User: A loop methionine lying between two cysteines marks this site on a DUF4920 domain-containing protein from Bacteroidota. What makes a 76-residue minibinder better against it?

Target sequence: MKKISTLLLIALFVFSCAGKKEEVKWDESTVVGYYGEKINNENIISVEDMMNQLNESDSIMVKVEGEITATCAMKGCWMNLVLPSGEEMRVTFKDYAFFVPKEGMEGNRAIIEGKVKRSMTDVATLKHYAEDAGKSVEEIAAITEDKNELAFEATGVIILNSEEKSL

Starting binder: QSPHRHMSEEKYEMLKRRFDELAEEILERYENGGPIEPRDMDKLFSIIERVEENGANADYFYDELDEFFDRLRELR

The predicted pose of the binder on its target:
Amino acid sequence: MKKISTLLLIALFVFSCAGKKEEVKWDESTVVGYYGEKINNENIISVEDMMNQLNESDSIMVKVEGEITATCAMKGCWMNLVLPSGEEMRVTFKDYAFFVPKEGMEGNRAIIEGKVKRSMTDVATLKHYAEDAGKSVEEIAAITEDKNELAFEATGVIILNSEEKSL
Amino acid sequence: QSPHRHMSEEKYEMLKRRFDELAEEILERYENGGPIEPRDMDKLFSIIERVEENGANADYFYDELDEFFDRLRELR
């Protein structure tokens, strides 16, 4: 425990002590688009830092990066990301004021800025959603546990090419 | 040949009314300073999904959804 804490302190100290930042130029050719308020690729936090902050606050304002796994096929009104930690996160857009592309974005990376919080949906509510979606009696009966997830309300999104795959 | 319809006209008209009522409730709450809850939006989307899964024409619902977002923009 002390050794892990010391390594973290040393890493943070080294980063601060660098004093100058080798800033990689932002390559606009990697950007599919900007959605919502214009944001940049600076000050993206790790999932570990985000989760640590959420242990101390009900919600936090952050910028994070993940991979798009789904978008709303109707209007692009939400998307799902998988974070580097493997966690999935539902992303909605503040006041539904902007949308992302409805299709073709799965596998693309996204940088998002906004408010994140933990969200719990109880079994009764989950069953109601499944009924509204027309799920079978068997599918509804299989819902037996509350759902805990991360919810992100984004004010700005950058979508990048699915990757700058090996050329 | 026409696509198969799997939804009664009575059910279809009921879904139109439910969609319109829910959309107005969301807009009224927003106009009064309330939030737009993702779960309420999911209810709108679920209606459209049900219409499409049953092979019915969803144009009405997409037009109303476009109008809904236009009205949100005006209230913002």

Reply: All structures and binding outcomes here come from a model, with nothing measured in an experiment. Each variant carries one or more swaps in the binder and is compared with the reference, the best design so far.

User: What does Y62L do?

Reply: Computed binding goes down. Tyr62, in the binder's third helix, rests against the target's Met74, and leucine keeps that contact. Binder Leu65 also reaches Met74, while binder Pro38 leaves target Thr92. A broad aromatic ring may suit the methionine better than leucine does. The starting design remains the reference.

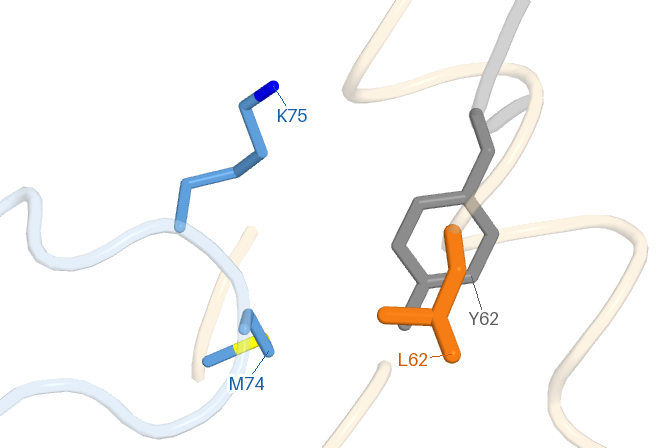
Y62L beside target Met74 and Lys75, with the old side chain gray, the new one orange and target residues blue. In every panel, a dashed line is a polar contact in that particular model; the text follows the consensus of the predictions, so the two can differ.

User: What about M41V?

Reply: It ranks about the same and is not kept. In the second helix, valine meets the target's Tyr96 as methionine does, so a short hydrophobic side chain seems sufficient. Binder Arg76 gains contact with target Asp95, but binder Arg39 loses its hydrogen bond to target Tyr129, and binder Phe45 parts from target Trp78.

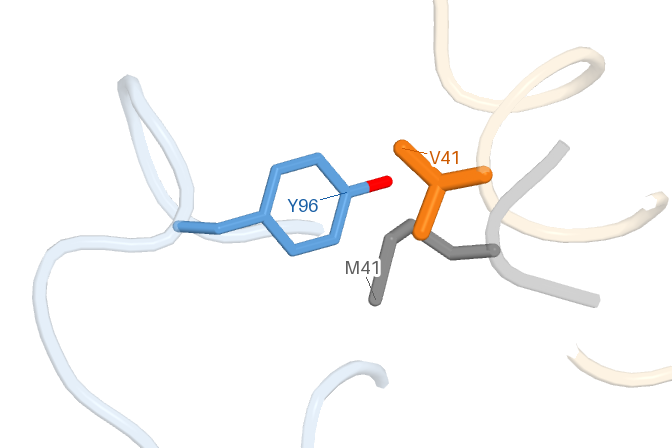
M41V beside target Tyr96.

User: And Y30R?

Reply: This variant is predicted to bind far worse. Tyr30, in the first helix, lies against the target's Asp95. Arginine could in principle pair with that acid, but the model cannot place the variant reliably, so there are no new contacts to interpret. The ring may help seat this part of the binder.

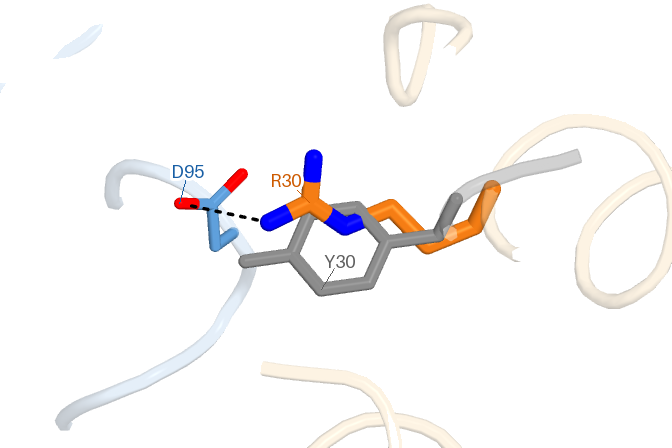
Y30R with target Asp95.

User: How does P38Y+M41I fare?

Reply: The calculation strongly disfavors it. In the second helix, Pro38 sits against target Thr92, whereas tyrosine only grazes target Tyr96. Ile41 preserves the contact with Tyr96. Despite some gains elsewhere, binder Ile36 loses target Asp95 and binder Phe69 loses target Cys77. A bulky ring may fit poorly in proline's place, though neither swap is tested alone.

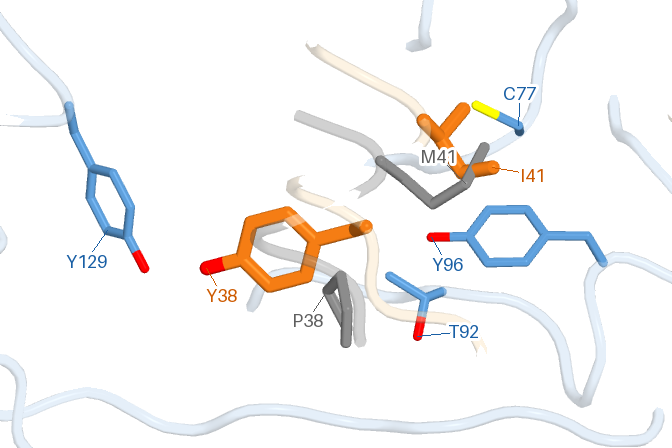
P38Y+M41I among target Cys77, Thr92, Tyr96 and Tyr129.

User: What happens with D42E+E53P?

Reply: It ranks worse. Binder Asp42 hardly reaches the target's Arg90, and the longer glutamate forms a salt bridge with it. Position 53 has no stable target contact before or after. The contacts therefore don't explain the decline. Proline, which lacks a backbone hydrogen-bond donor, may disturb the second helix, where both swaps lie.

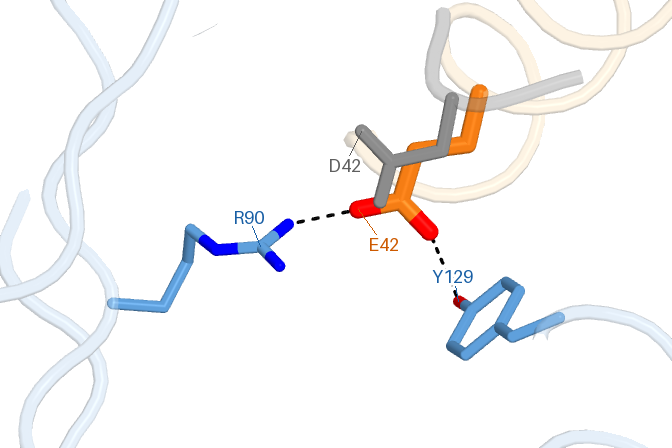
D42E near target Arg90 and Tyr129.

User: What about M41V+K43R+S46I?

Reply: Computed binding goes up, and this becomes the reference. Along the second helix, Val41 still meets target Tyr96, and Ile46, like the serine before it, only skims the target near Ala133. Lys43 merely brushes target Asp132, but Arg43 forms a salt bridge with it and lies against target Tyr129. Arginine's flat, charged end suits an acid next to an aromatic ring.

The binder's Lys11, Leu15 and Phe45 also gain contacts with the target's Gly134, Ala133 and Cys72, respectively, while Arg39 loses its hydrogen bond to target Tyr129. Arg43 is a plausible contributor, but the gain belongs to the swaps together.

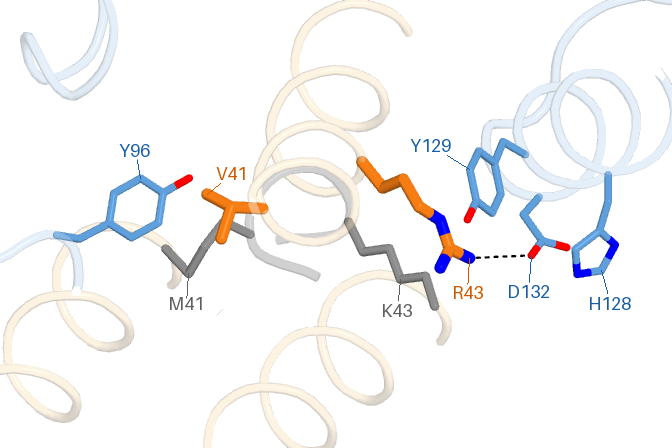
K43R+M41V with target Tyr96, His128, Tyr129 and Asp132.

User: What does P38N+F69V do?

Reply: Predicted binding falls sharply. Asn38 stays against target Thr92 and adds a hydrogen bond to it. In the third helix, Phe69 spans the target's Lys75, Cys77, Tyr96 and Phe99, whereas valine reaches only Phe99. Underfilling that largely nonpolar patch is a likely cost, although losing the proline may matter too. A new salt bridge from binder Glu37 to target Lys117 does not rescue the variant.

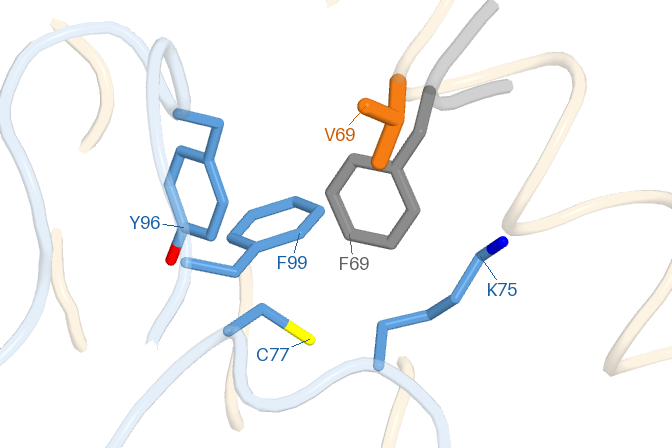
F69V among target Lys75, Cys77, Tyr96 and Phe99.

User: And K11E?

Reply: The ranking hardly moves, so Lys11 stays. This first-helix lysine donates a hydrogen bond to the backbone of target Gly134, while glutamate makes no lasting contact. Binder Arg76 picks up target Asp95. The lysine's bond appears dispensable.

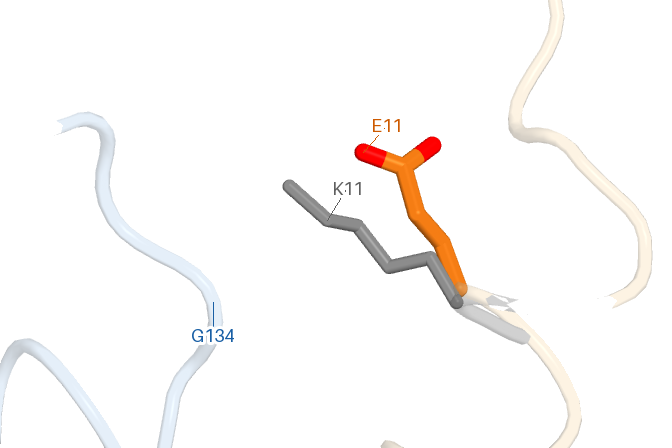
K11E near target Gly134.

User: How does D66F fare?

Reply: Computed binding is essentially unchanged, and the reference stands. Asp66, in the third helix, forms a salt bridge with the target's Lys75. Phenylalanine leans on the same lysine, perhaps trading charge pairing for contact with its hydrocarbon stem.

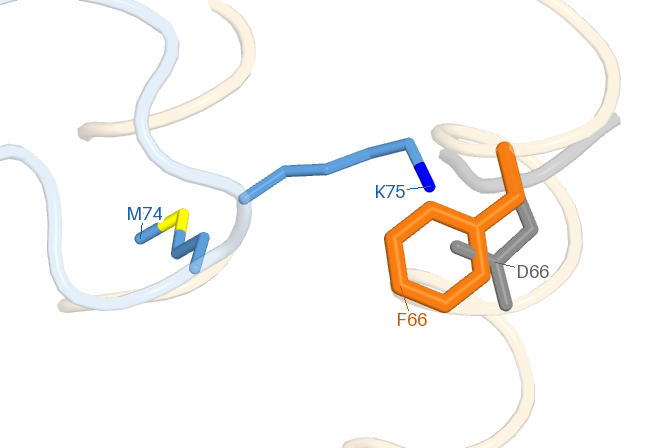
D66F beside target Met74 and Lys75.

User: What about L15F+Y30Q+I47L?

Reply: It is predicted to bind worse. In the first helix, Phe15 keeps leucine's contact with target Ala133 and adds Gly134, but Gln30 gives up tyrosine's hold on target Asp95. In the second, Leu47 only grazes the Ala133 that isoleucine rests on. Binder Arg50 also loses its salt bridge to target Glu139. Removing Tyr30 is a reasonable suspect given Y30R, but the other swaps may share the cost.

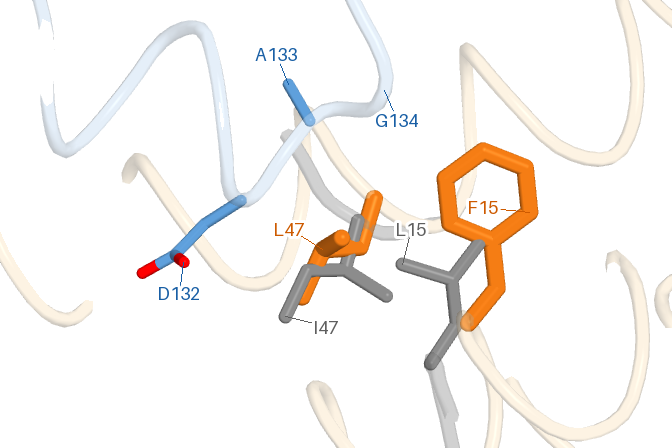
L15F+I47L with target Asp132, Ala133 and Gly134.

User: What happens with D42V+R43W+F45I?

Reply: It ranks far worse. In the reference, binder Asp42 and Arg43 form salt bridges with target Arg90 and Asp132, and Phe45 covers target Cys72, Met74 and Cys77. With all three changed, the model finds no dependable binding arrangement. The second helix probably loses too much at once, and no single swap can be blamed.

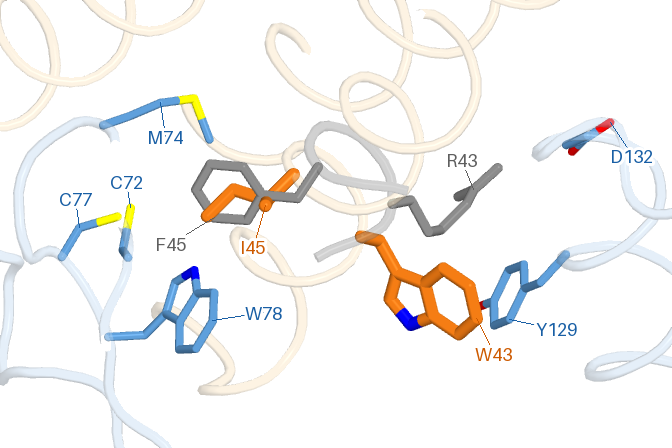
F45I+R43W with target Cys72, Met74, Cys77, Trp78, Tyr129 and Asp132.

User: And F45L?

Reply: The calculation favors it, making it the new reference. Leucine keeps the second helix against target Met74 and Cys77 while letting go of Cys72. Binder Arg39 gains a hydrogen bond to the backbone of target Met120, and binder Ile36 slips off target Asp95. The smaller hydrophobic side chain may let the helix settle more comfortably against the methionine's loop.

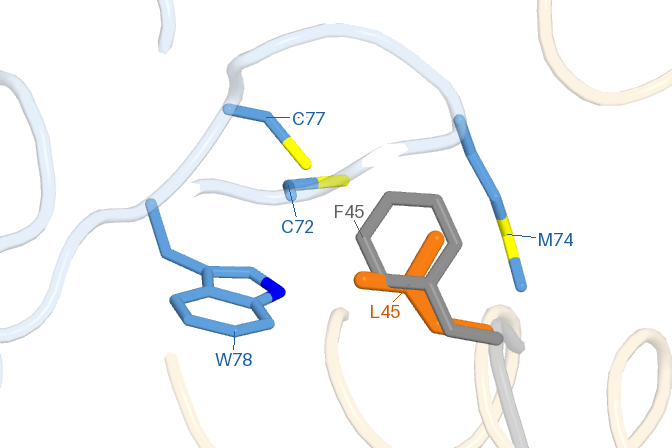
F45L beside target Cys72, Met74, Cys77 and Trp78.

User: What does D42S+R73L do?

Reply: Computed binding drops. Ser42 loses aspartate's salt bridge to target Arg90. In the third helix, Arg73 lightly touches target Tyr96 and Ala97, and leucine has no persistent partner. Contacts made by binder Tyr30, Arg39 and Leu65 also disappear. The missing charge pair may be the main cost, but it cannot be separated from R73L.

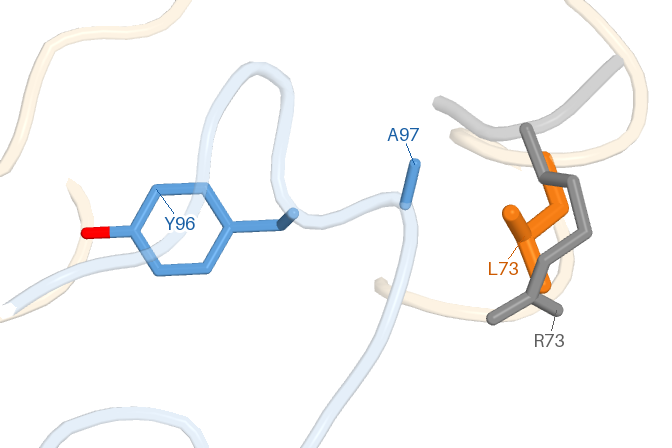
R73L near target Tyr96 and Ala97.

User: How does R39A+R43L+R50L fare?

Reply: It comes out about level and is not carried forward. All three arginines are in the second helix. Ala39 still touches target Tyr129 but loses the bond to Met120. Leu43 trades the salt bridge for simple contact with target Asp132 and Ala133. Leu50 gives up a backbone hydrogen bond to target Gly134, contact with Lys135 and a salt bridge to Glu139.

Meanwhile, binder Tyr30 gains a hydrogen bond to target Asp95, and Ile36 returns to that residue. These gains may compensate, or the arginines' polar contacts may be worth little in competition with water.

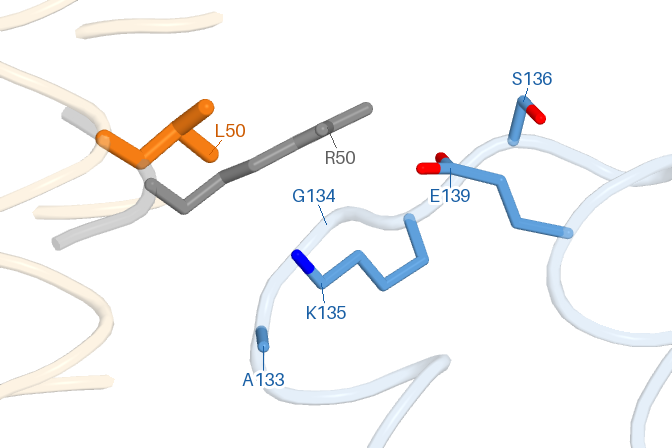
R50L with target Ala133, Gly134, Lys135, Ser136 and Glu139.

User: What about R50H?

Reply: Predicted binding holds steady, and Arg50 stays. Histidine preserves the hydrogen bond to target Gly134 and the contact with Lys135, but not the salt bridge to Glu139. Binder Glu53 now pairs with Lys135, though it also approaches the like-charged Glu139. Arginine again appears optional here.

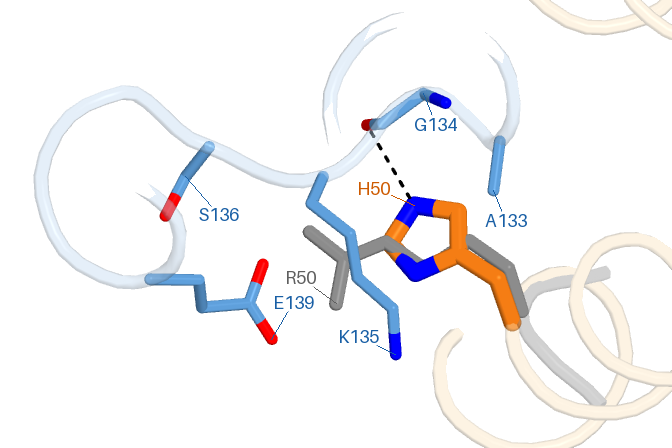
R50H with target Ala133, Gly134, Lys135, Ser136 and Glu139.

User: And I36V+R76Q?

Reply: This variant ranks better and becomes the reference. In the loop before the second helix, valine retains isoleucine's contact with target Tyr96. At the binder's C-terminus, Arg76 rests on target Ala97, whereas glutamine hydrogen-bonds to the backbone of target Asp95. Binder Tyr30 gains a hydrogen bond to Asp95 as well. A better polar fit around that aspartate may explain the gain, though neither swap is isolated.

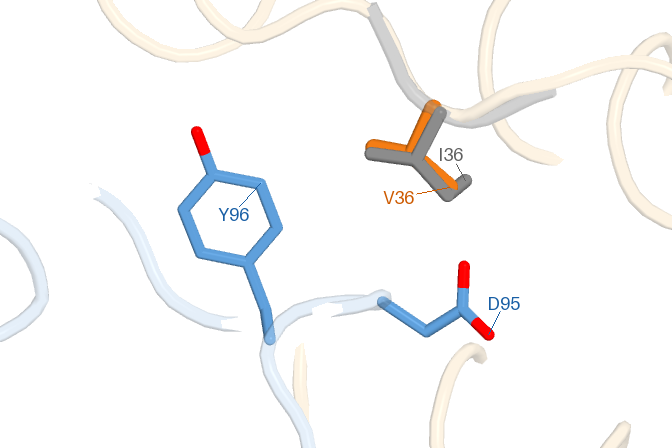
I36V beside target Asp95 and Tyr96.

User: Which design is best overall?

Reply: The one carrying I36V+M41V+K43R+F45L+S46I+R76Q. It is predicted to bind far better than the start, and its interface is modelled with confidence.

Final binder: QSPHRHMSEEKYEMLKRRFDELAEEILERYENGGPVEPRDVDRLLIIIERVEENGANADYFYDELDEFFDRLRELQ

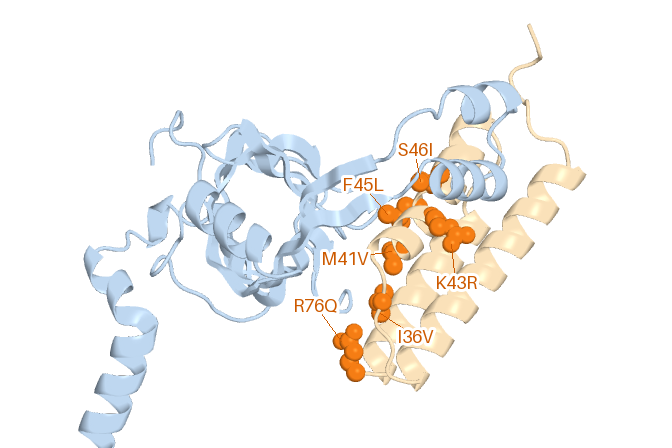
The whole final complex, with the target pale blue, the binder pale orange and side chains that differ from the start as orange spheres.

User: So what does this target want from a binder?

Reply: The predictions favor hydrophobic cover over the target's Met74, Cys77, Tyr96 and Phe99, with size chosen by position. Near Met74, leucine outranks phenylalanine at binder position 45, yet tyrosine outranks leucine at 62. Valines suffice at 36 and 41 against Tyr96, and the binder's Phe69 ring links the two target loops.

Around that patch, the favored design sets Tyr30 and Gln76 against target Asp95, compact Pro38 against target Thr92, acidic Asp42 against target Arg90, and Arg43 against target Tyr129 and Asp132. Charge seems negotiable at binder positions 11, 50 and 66, and at 39 and 43 in the combination that also changes 50.

The clearest thing to avoid is replacing the binder's Tyr30. The calculation also disfavors variants that replace Pro38 or Asp42, shrink Phe69, or put proline late in the second helix, although each of those warnings rests on combined swaps.